# Minibinder design review: a Blautia amino acid-binding protein

The target is an amino acid-binding protein from Blautia.

Target sequence: MFIEQLSIFLENRPGKLKGIADALKENQINIISLGLSDTTDYGIARMIVSDSARAKQVLLEKGYTAVLTPVLVVELQQEVGALSRIMDTLSAKGLNLEYMYALVTGKEGGAMVVKTSDQARTYQTLKDAGMKMFSEEELNDLKK

Starting minibinder: SEEEKKRKELLKEVKKLAKEFREERKKAKPSDRGKVMNQFQVKLAIALAKYSGMSKELVNEVFDIKFDAYEKVLAEN

Backbone model:
Amino acid sequence: MFIEQLSIFLENRPGKLKGIADALKENQINIISLGLSDTTDYGIARMIVSDSARAKQVLLEKGYTAVLTPVLVVELQQEVGALSRIMDTLSAKGLNLEYMYALVTGKEGGAMVVKTSDQARTYQTLKDAGMKMFSEEELNDLKK
Amino acid sequence: SEEEKKRKELLKEVKKLAKEFREERKKAKPSDRGKVMNQFQVKLAIALAKYSGMSKELVNEVFDIKFDAYEKVLAEN
Repeated sequence: MFIEQLSIFLENRPGKLKGIADALKENQINIISLGLSDTTDYGIARMIVSDSARAKQVLLEKGYTAVLTPVLVVELQQEVGALSRIMDTLSAKGLNLEYMYALVTGKEGGAMVVKTSDQARTYQTLKDAGMKMFSEEELNDLKK
Repeated sequence: SEEEKKRKELLKEVKKLAKEFREERKKAKPSDRGKVMNQFQVKLAIALAKYSGMSKELVNEVFDIKFDAYEKVLAEN
């Protein structure tokens, strides 16, 4: 149902994203997708990784502030308007999109990480609209 | 080949989007940076939705372009 997204707080410091990526690589953890939230005071790196629990532990041991956040990974059909259809579907139900970012699947159409303030309603809404959402197992098959 | 043409078209578009994102982020007021970031991520999602069956190599190339763009804008704070 939901995917564990890794969220890492980047306190206005250059080079932090590379340090995180290096730490995960050293520990044999693949980054499947990456998004960034950018604010005036700090950034938040958002990642889908091959082993979220271990990634969190590795980053905490290195002094990063890292948490796991439940998100949805929604398949994008290879057609004009696929993204608009997802956004319209959510808007029609009054679901506010907090953020989204692309995930490249390699084998099928693209995918999008989606987070709203009401993830259970978002899941049901997208499911009722006939949209496919990836499981942890399916994402682990994407590797790298 | 048809696959090579698809690869060239996607990489050209992704690189263009990343360059535009960096330029927009540099010009943006601090309070608008989140909006600029969201626009880039939406535009990238649209571009990727046009392609399927990407090789693992192409997936990695797209990821690298995105990663580099993010790292550069964080460095420009």

All structures and outcomes here are computed predictions, untested by experiment.

## Helix 2 and the loop after it

The first mutant, Gly53Tyr, changes a binder loop residue that grazes the target's Gly106, Lys107 and Glu108. It scores below the template, meaning the best design so far, here the starting one. No reliable binding pose emerges; perhaps the loop needs glycine's flexibility or lacks room for a ring.

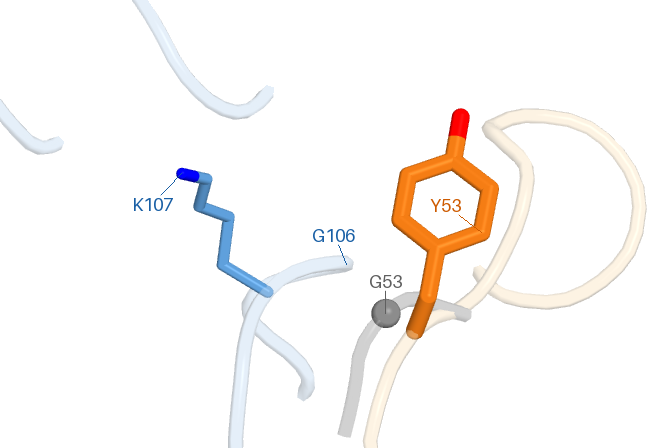
Gly53Tyr by target Gly106 and Lys107, with the old side chain gray, the new one orange and target residues blue. Each close-up shows one of several predicted models, with close polar atoms joined by dashes; the text goes by what most predictions agree on, which may be fewer bonds.

Ala49Ser adds a hydroxyl where helix 2 lightly meets target residues Leu76 through Glu79. The mutant scores level with the template and is not kept. Serine also only skims the target, apparently finding no hydrogen-bond partner there.

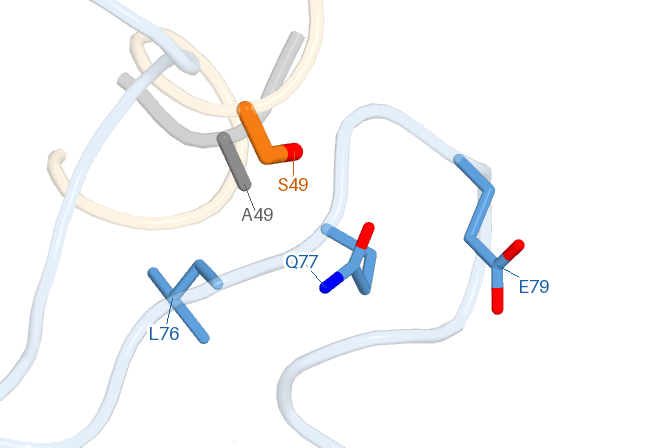
Ala49Ser with target Leu76, Gln77 and Glu79.

Ile46Thr replaces a helix 2 side chain that rests on target Leu83. The result is about even, and isoleucine stays. Threonine makes no lasting contact, suggesting that the packing is dispensable or offset by a new backbone hydrogen bond between binder Gly53 and target Gly106.

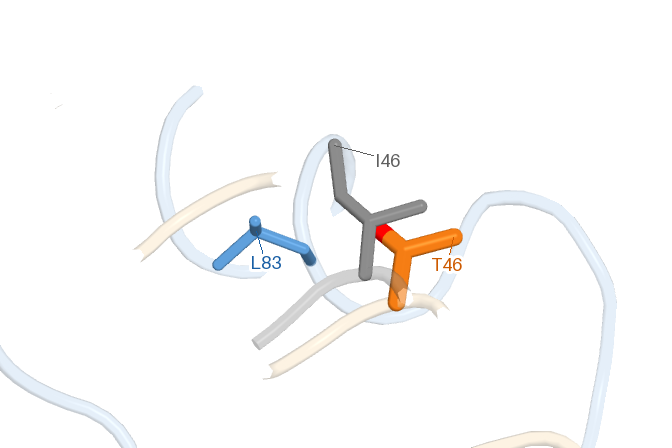
Ile46Thr beside target Leu83.

Gln41Asp alters a helix 2 residue that hydrogen-bonds to the target backbone at Leu36 and Met100 and lies against Tyr101. This mutant scores below the template and cannot be placed with confidence. Aspartate is shorter, charged and unable to donate hydrogen bonds, so it probably cannot stand in for the amide.

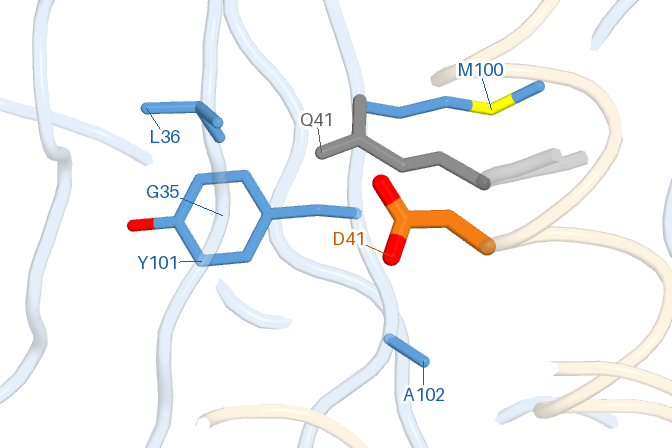
Gln41Asp among target Gly35, Leu36, Met100, Tyr101 and Ala102.

Ser31Gln/Phe67His spans two helices: Ser31 in helix 2 brushes target Thr40, while Phe67 in helix 3 covers target Leu17, Ala21 and Leu34. The pair scores below the template, with an uncertain pose. Polar histidine may suit that hydrophobic patch poorly, though neither swap is tested alone.

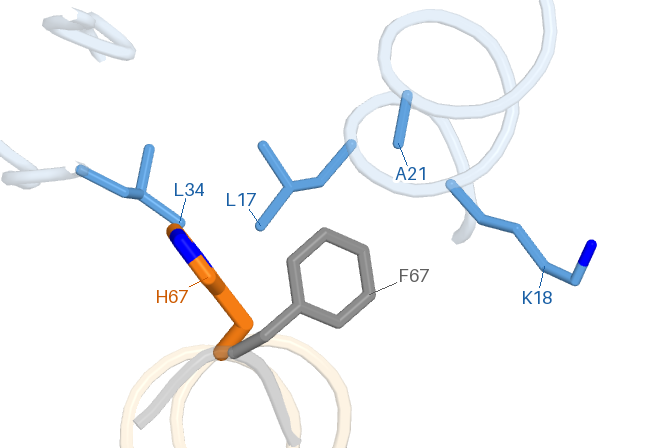
Phe67His, laid onto the template's pose, with target Leu17, Lys18, Ala21 and Leu34.

Val42Ala trims a helix 2 residue that sits against target Met100. It scores above the template and replaces it. Alanine only brushes target Leu83 and Met100, while the backbone of binder Ala49 gains a hydrogen bond to target Gln78. A smaller residue that favors helices may let helix 2 settle more comfortably.

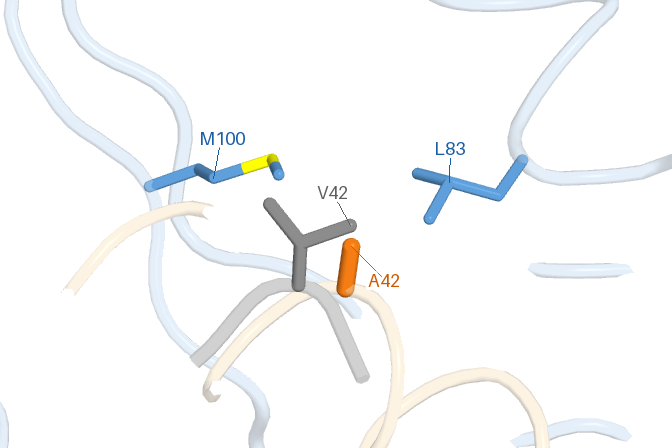
Val42Ala with target Leu83 and Met100.

In Gln41Leu/Tyr51His, the outgoing glutamine now contacts target Met100 and Tyr101 and bonds to the Ala102 backbone; the loop tyrosine skims target Gln78, Lys107 and Gly109. The mutant falls far below the template and has no dependable pose. Leucine's inability to hydrogen-bond is a plausible cause, but the histidine may contribute.

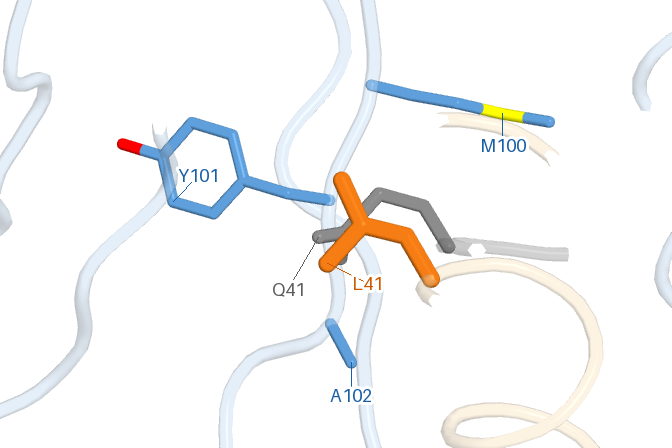
Gln41Leu near target Met100, Tyr101 and Ala102.

Gln41Met changes the same glutamine, with the same partners, on its own. It scores below the template. Methionine keeps the packing against target Tyr101 but loses Met100 and the hydrogen bond, suggesting that similar length cannot replace the amide.

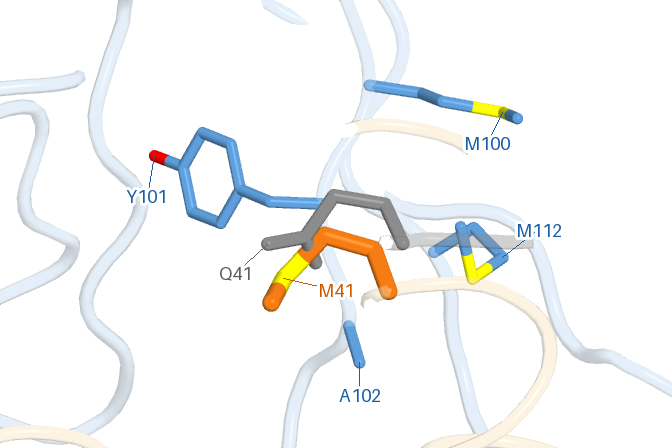
Gln41Met with target Met100, Tyr101, Ala102 and Met112.

Asn38Trp enlarges a helix 2 residue in marginal contact with target Tyr99 and Met100. Mutant and template score about alike, so asparagine remains. Tryptophan does reach target Met87 and Met100; the contacts do not explain why this brings no benefit.

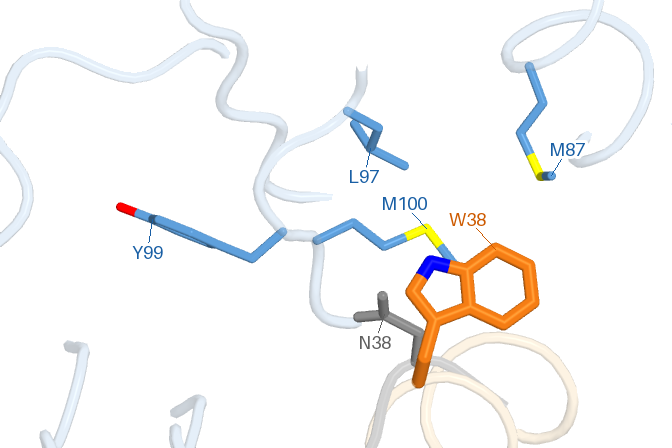
Asn38Trp among target Met87, Leu97, Tyr99 and Met100.

## The start of helix 2, the loop and helix 3

Arg33Gln/Ala42Ser changes two helix 2 residues: the arginine bonds to the backbone of target Thr39, and the alanine lies near target Leu83 and Met100. Together the swaps score below the template. Glutamine holds no steady contact, while serine sits much as alanine does. Either the lost bond or serine's lower helix preference could be responsible.

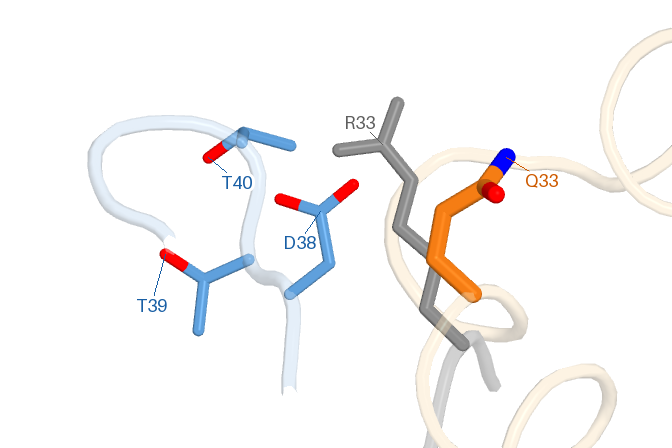
Arg33Gln by target Asp38, Thr39 and Thr40.

Arg33Trp/Phe63Tyr replaces that arginine along with a helix 3 ring resting on target Ile31 and Leu34. This mutant scores far below the template, and its placement is unreliable. A hydroxyl may crowd the hydrophobic patch, or tryptophan may fit badly by target Thr39; the effects cannot be separated.

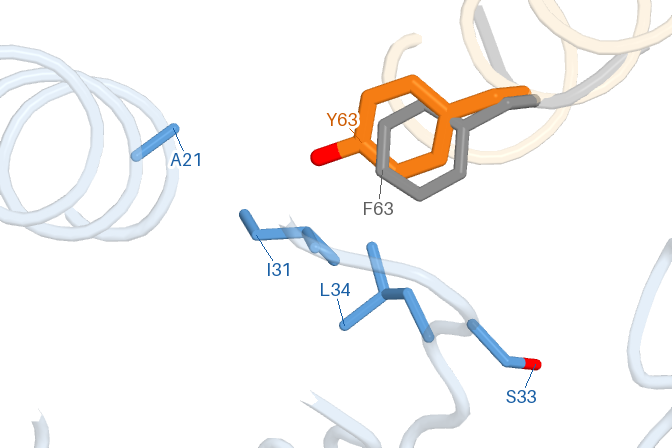
Phe63Tyr with target Ala21, Ile31, Ser33 and Leu34.

Tyr51Arg puts a charge on the loop position bordering target Gln78, Lys107 and Gly109. It scores on a par with the template and is set aside. Its backbone bonds to target Gln78 as binder Ala49 loses its own bond there, probably an even trade.

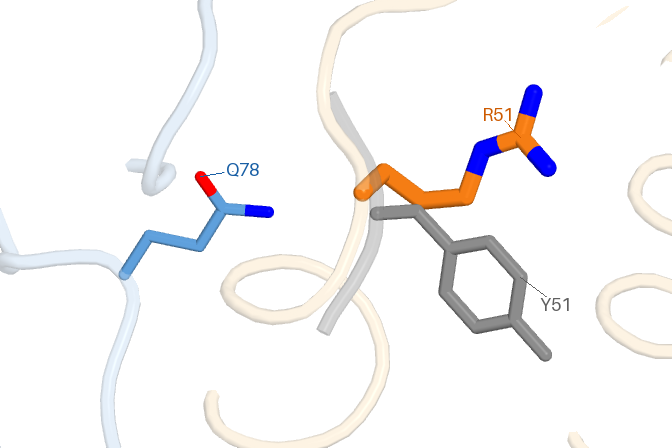
Tyr51Arg beside target Gln78.

Phe67Val/Leu74Met reshapes helix 3, where the phenylalanine contacts target Leu17, Lys18, Ala21 and Leu34, and the leucine meets target Leu10 and Leu36. The pair scores above the template, and both swaps carry forward. The binder shifts, leaving Val67 on target Leu17 and Met74 along target Asn12, Arg13 and Pro14. Binder Pro30 and Gly34 gain backbone hydrogen bonds to target Thr40 and Asp38, while binder Gln41 and Ala49 lose their bonds to target Ala102 and Gln78. A smaller side chain and a more flexible one may together allow better seating.

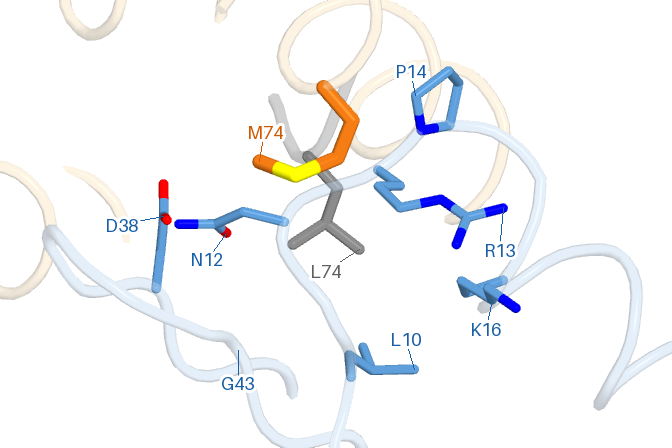
Leu74Met with target Leu10, Asn12, Arg13, Pro14, Lys16, Asp38 and Gly43.

## Helix 3 and the end of helix 2

Lys56Glu reverses the charge of a helix 3 residue that hydrogen-bonds to the backbone of target Lys144. It lands far below the template. Glutamate finds no stable partner, likely because it cannot donate that bond and may be repelled by the carboxylate ending the target chain as modelled.

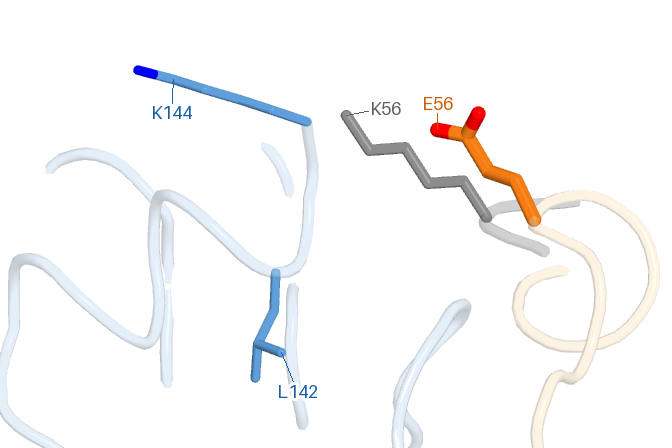
Lys56Glu near target Leu142 and Lys144.

In Ala49Met/Met54Phe, the helix 2 alanine grazes target Leu76, Gln78 and Gly109, and the loop methionine leans on target Val104. Scoring above the template, this mutant takes its place. Met49 packs against target Leu76 and Gly109 and forms a backbone hydrogen bond with the latter, while Phe54 stays on target Val104. Fuller hydrophobic coverage may explain the gain, though neither swap can be credited alone.

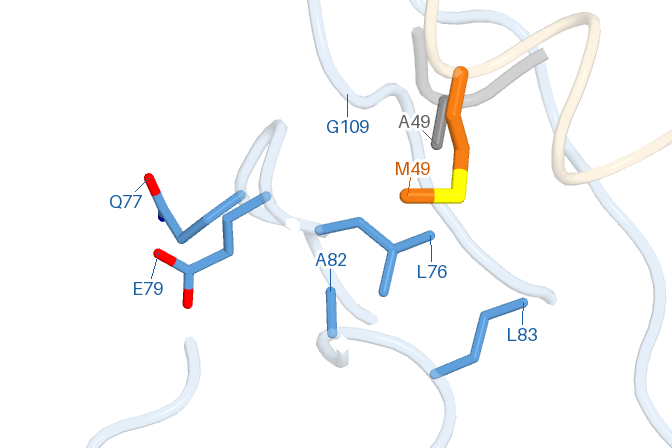
Ala49Met among target Leu76, Gln77, Glu79, Ala82, Leu83 and Gly109.

Phe63Ile exchanges the helix 3 ring that now spans target Ile31 through Leu34. The mutant scores above the template and is adopted. Isoleucine touches only target Ile31, but binder Ala45 and Leu48 pick up packing against target Met112 and Val104. Less bulk here may let helix 2 sit closer.

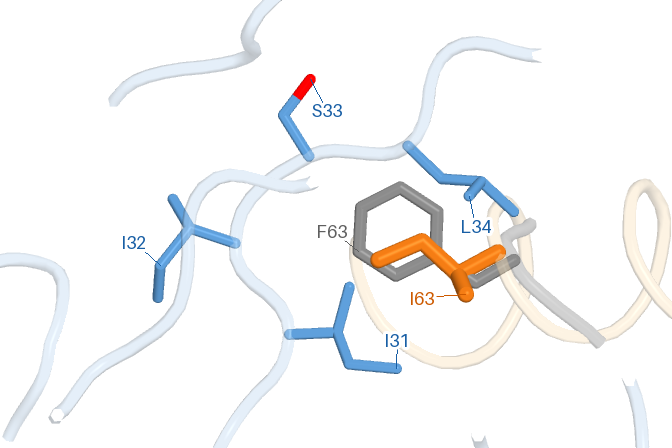
Phe63Ile with target Ile31, Ile32, Ser33 and Leu34.

Leu48Tyr/Glu71Met changes the helix 2 leucine on target Val104 and a helix 3 glutamate that hydrogen-bonds to the target backbone from Gly15 through Lys18. It scores far below the template. Tyrosine contacts target Ala102 and Val104, while methionine merely rests on target Lys18. Glutamate probably caps the exposed backbone NH groups at the start of that target helix, which methionine cannot do, although the tyrosine may share the blame.

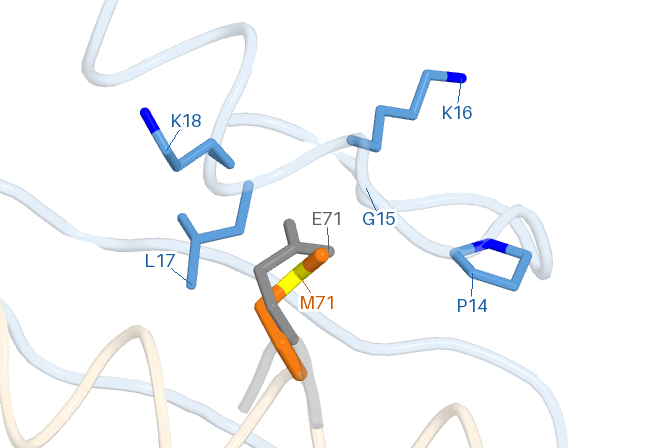
Glu71Met by target Pro14, Gly15, Lys16, Leu17 and Lys18.

## The whole interface

The best design carries Val42Ala/Ala49Met/Met54Phe/Phe63Ile/Phe67Val/Leu74Met. It scores far above the starting design, and its interface is predicted with confidence.

Final sequence: SEEEKKRKELLKEVKKLAKEFREERKKAKPSDRGKVMNQFQAKLAIALMKYSGFSKELVNEVIDIKVDAYEKVMAEN

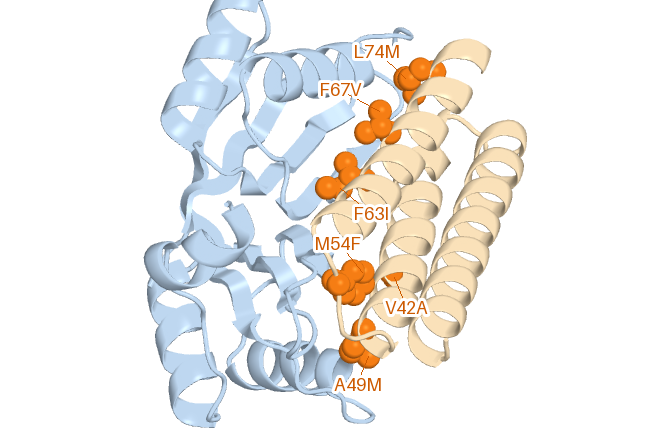
The final complex, with the target pale blue, the binder pale orange and side chains that differ from the start as orange spheres.

The predictions favor polar side chains that engage the target's backbone: glutamine at binder position 41, now bonded to target Leu36; lysine at 56 for target Lys144; and glutamate at 71 for target Gly15 through Lys18. Single swaps support the first two, while the third rests on a double mutant. In the final model, target Asp38 also forms a salt bridge with binder Arg25 and a backbone hydrogen bond with binder Gly34, neither of which is varied.

Around these anchors, the predictions favor hydrophobic residues sized to their sites. Alanine suits binder position 42, and compact Ile63 and Val67 meet target Ile31 and Leu17. Binder Met49 reaches target Leu76, and binder Met74 follows target Asn12 through Pro14. Binder Leu48, Phe54 and Val59 surround target Val104, while binder Met37 and Tyr70 cover target Leu36. The choices at 49, 54, 67 and 74 are supported only in pairs.

The predictions argue against replacing the amide at binder position 41, an acid at 56 and tyrosine at 53. Less certainly, they disfavor losing Arg33 or Glu71 and placing polar rings at 48, 63 or 67. Extra contact alone is a poor guide: tryptophan at 38 adds packing without benefit, whereas smaller residues at 42 and 63 touch less and score higher.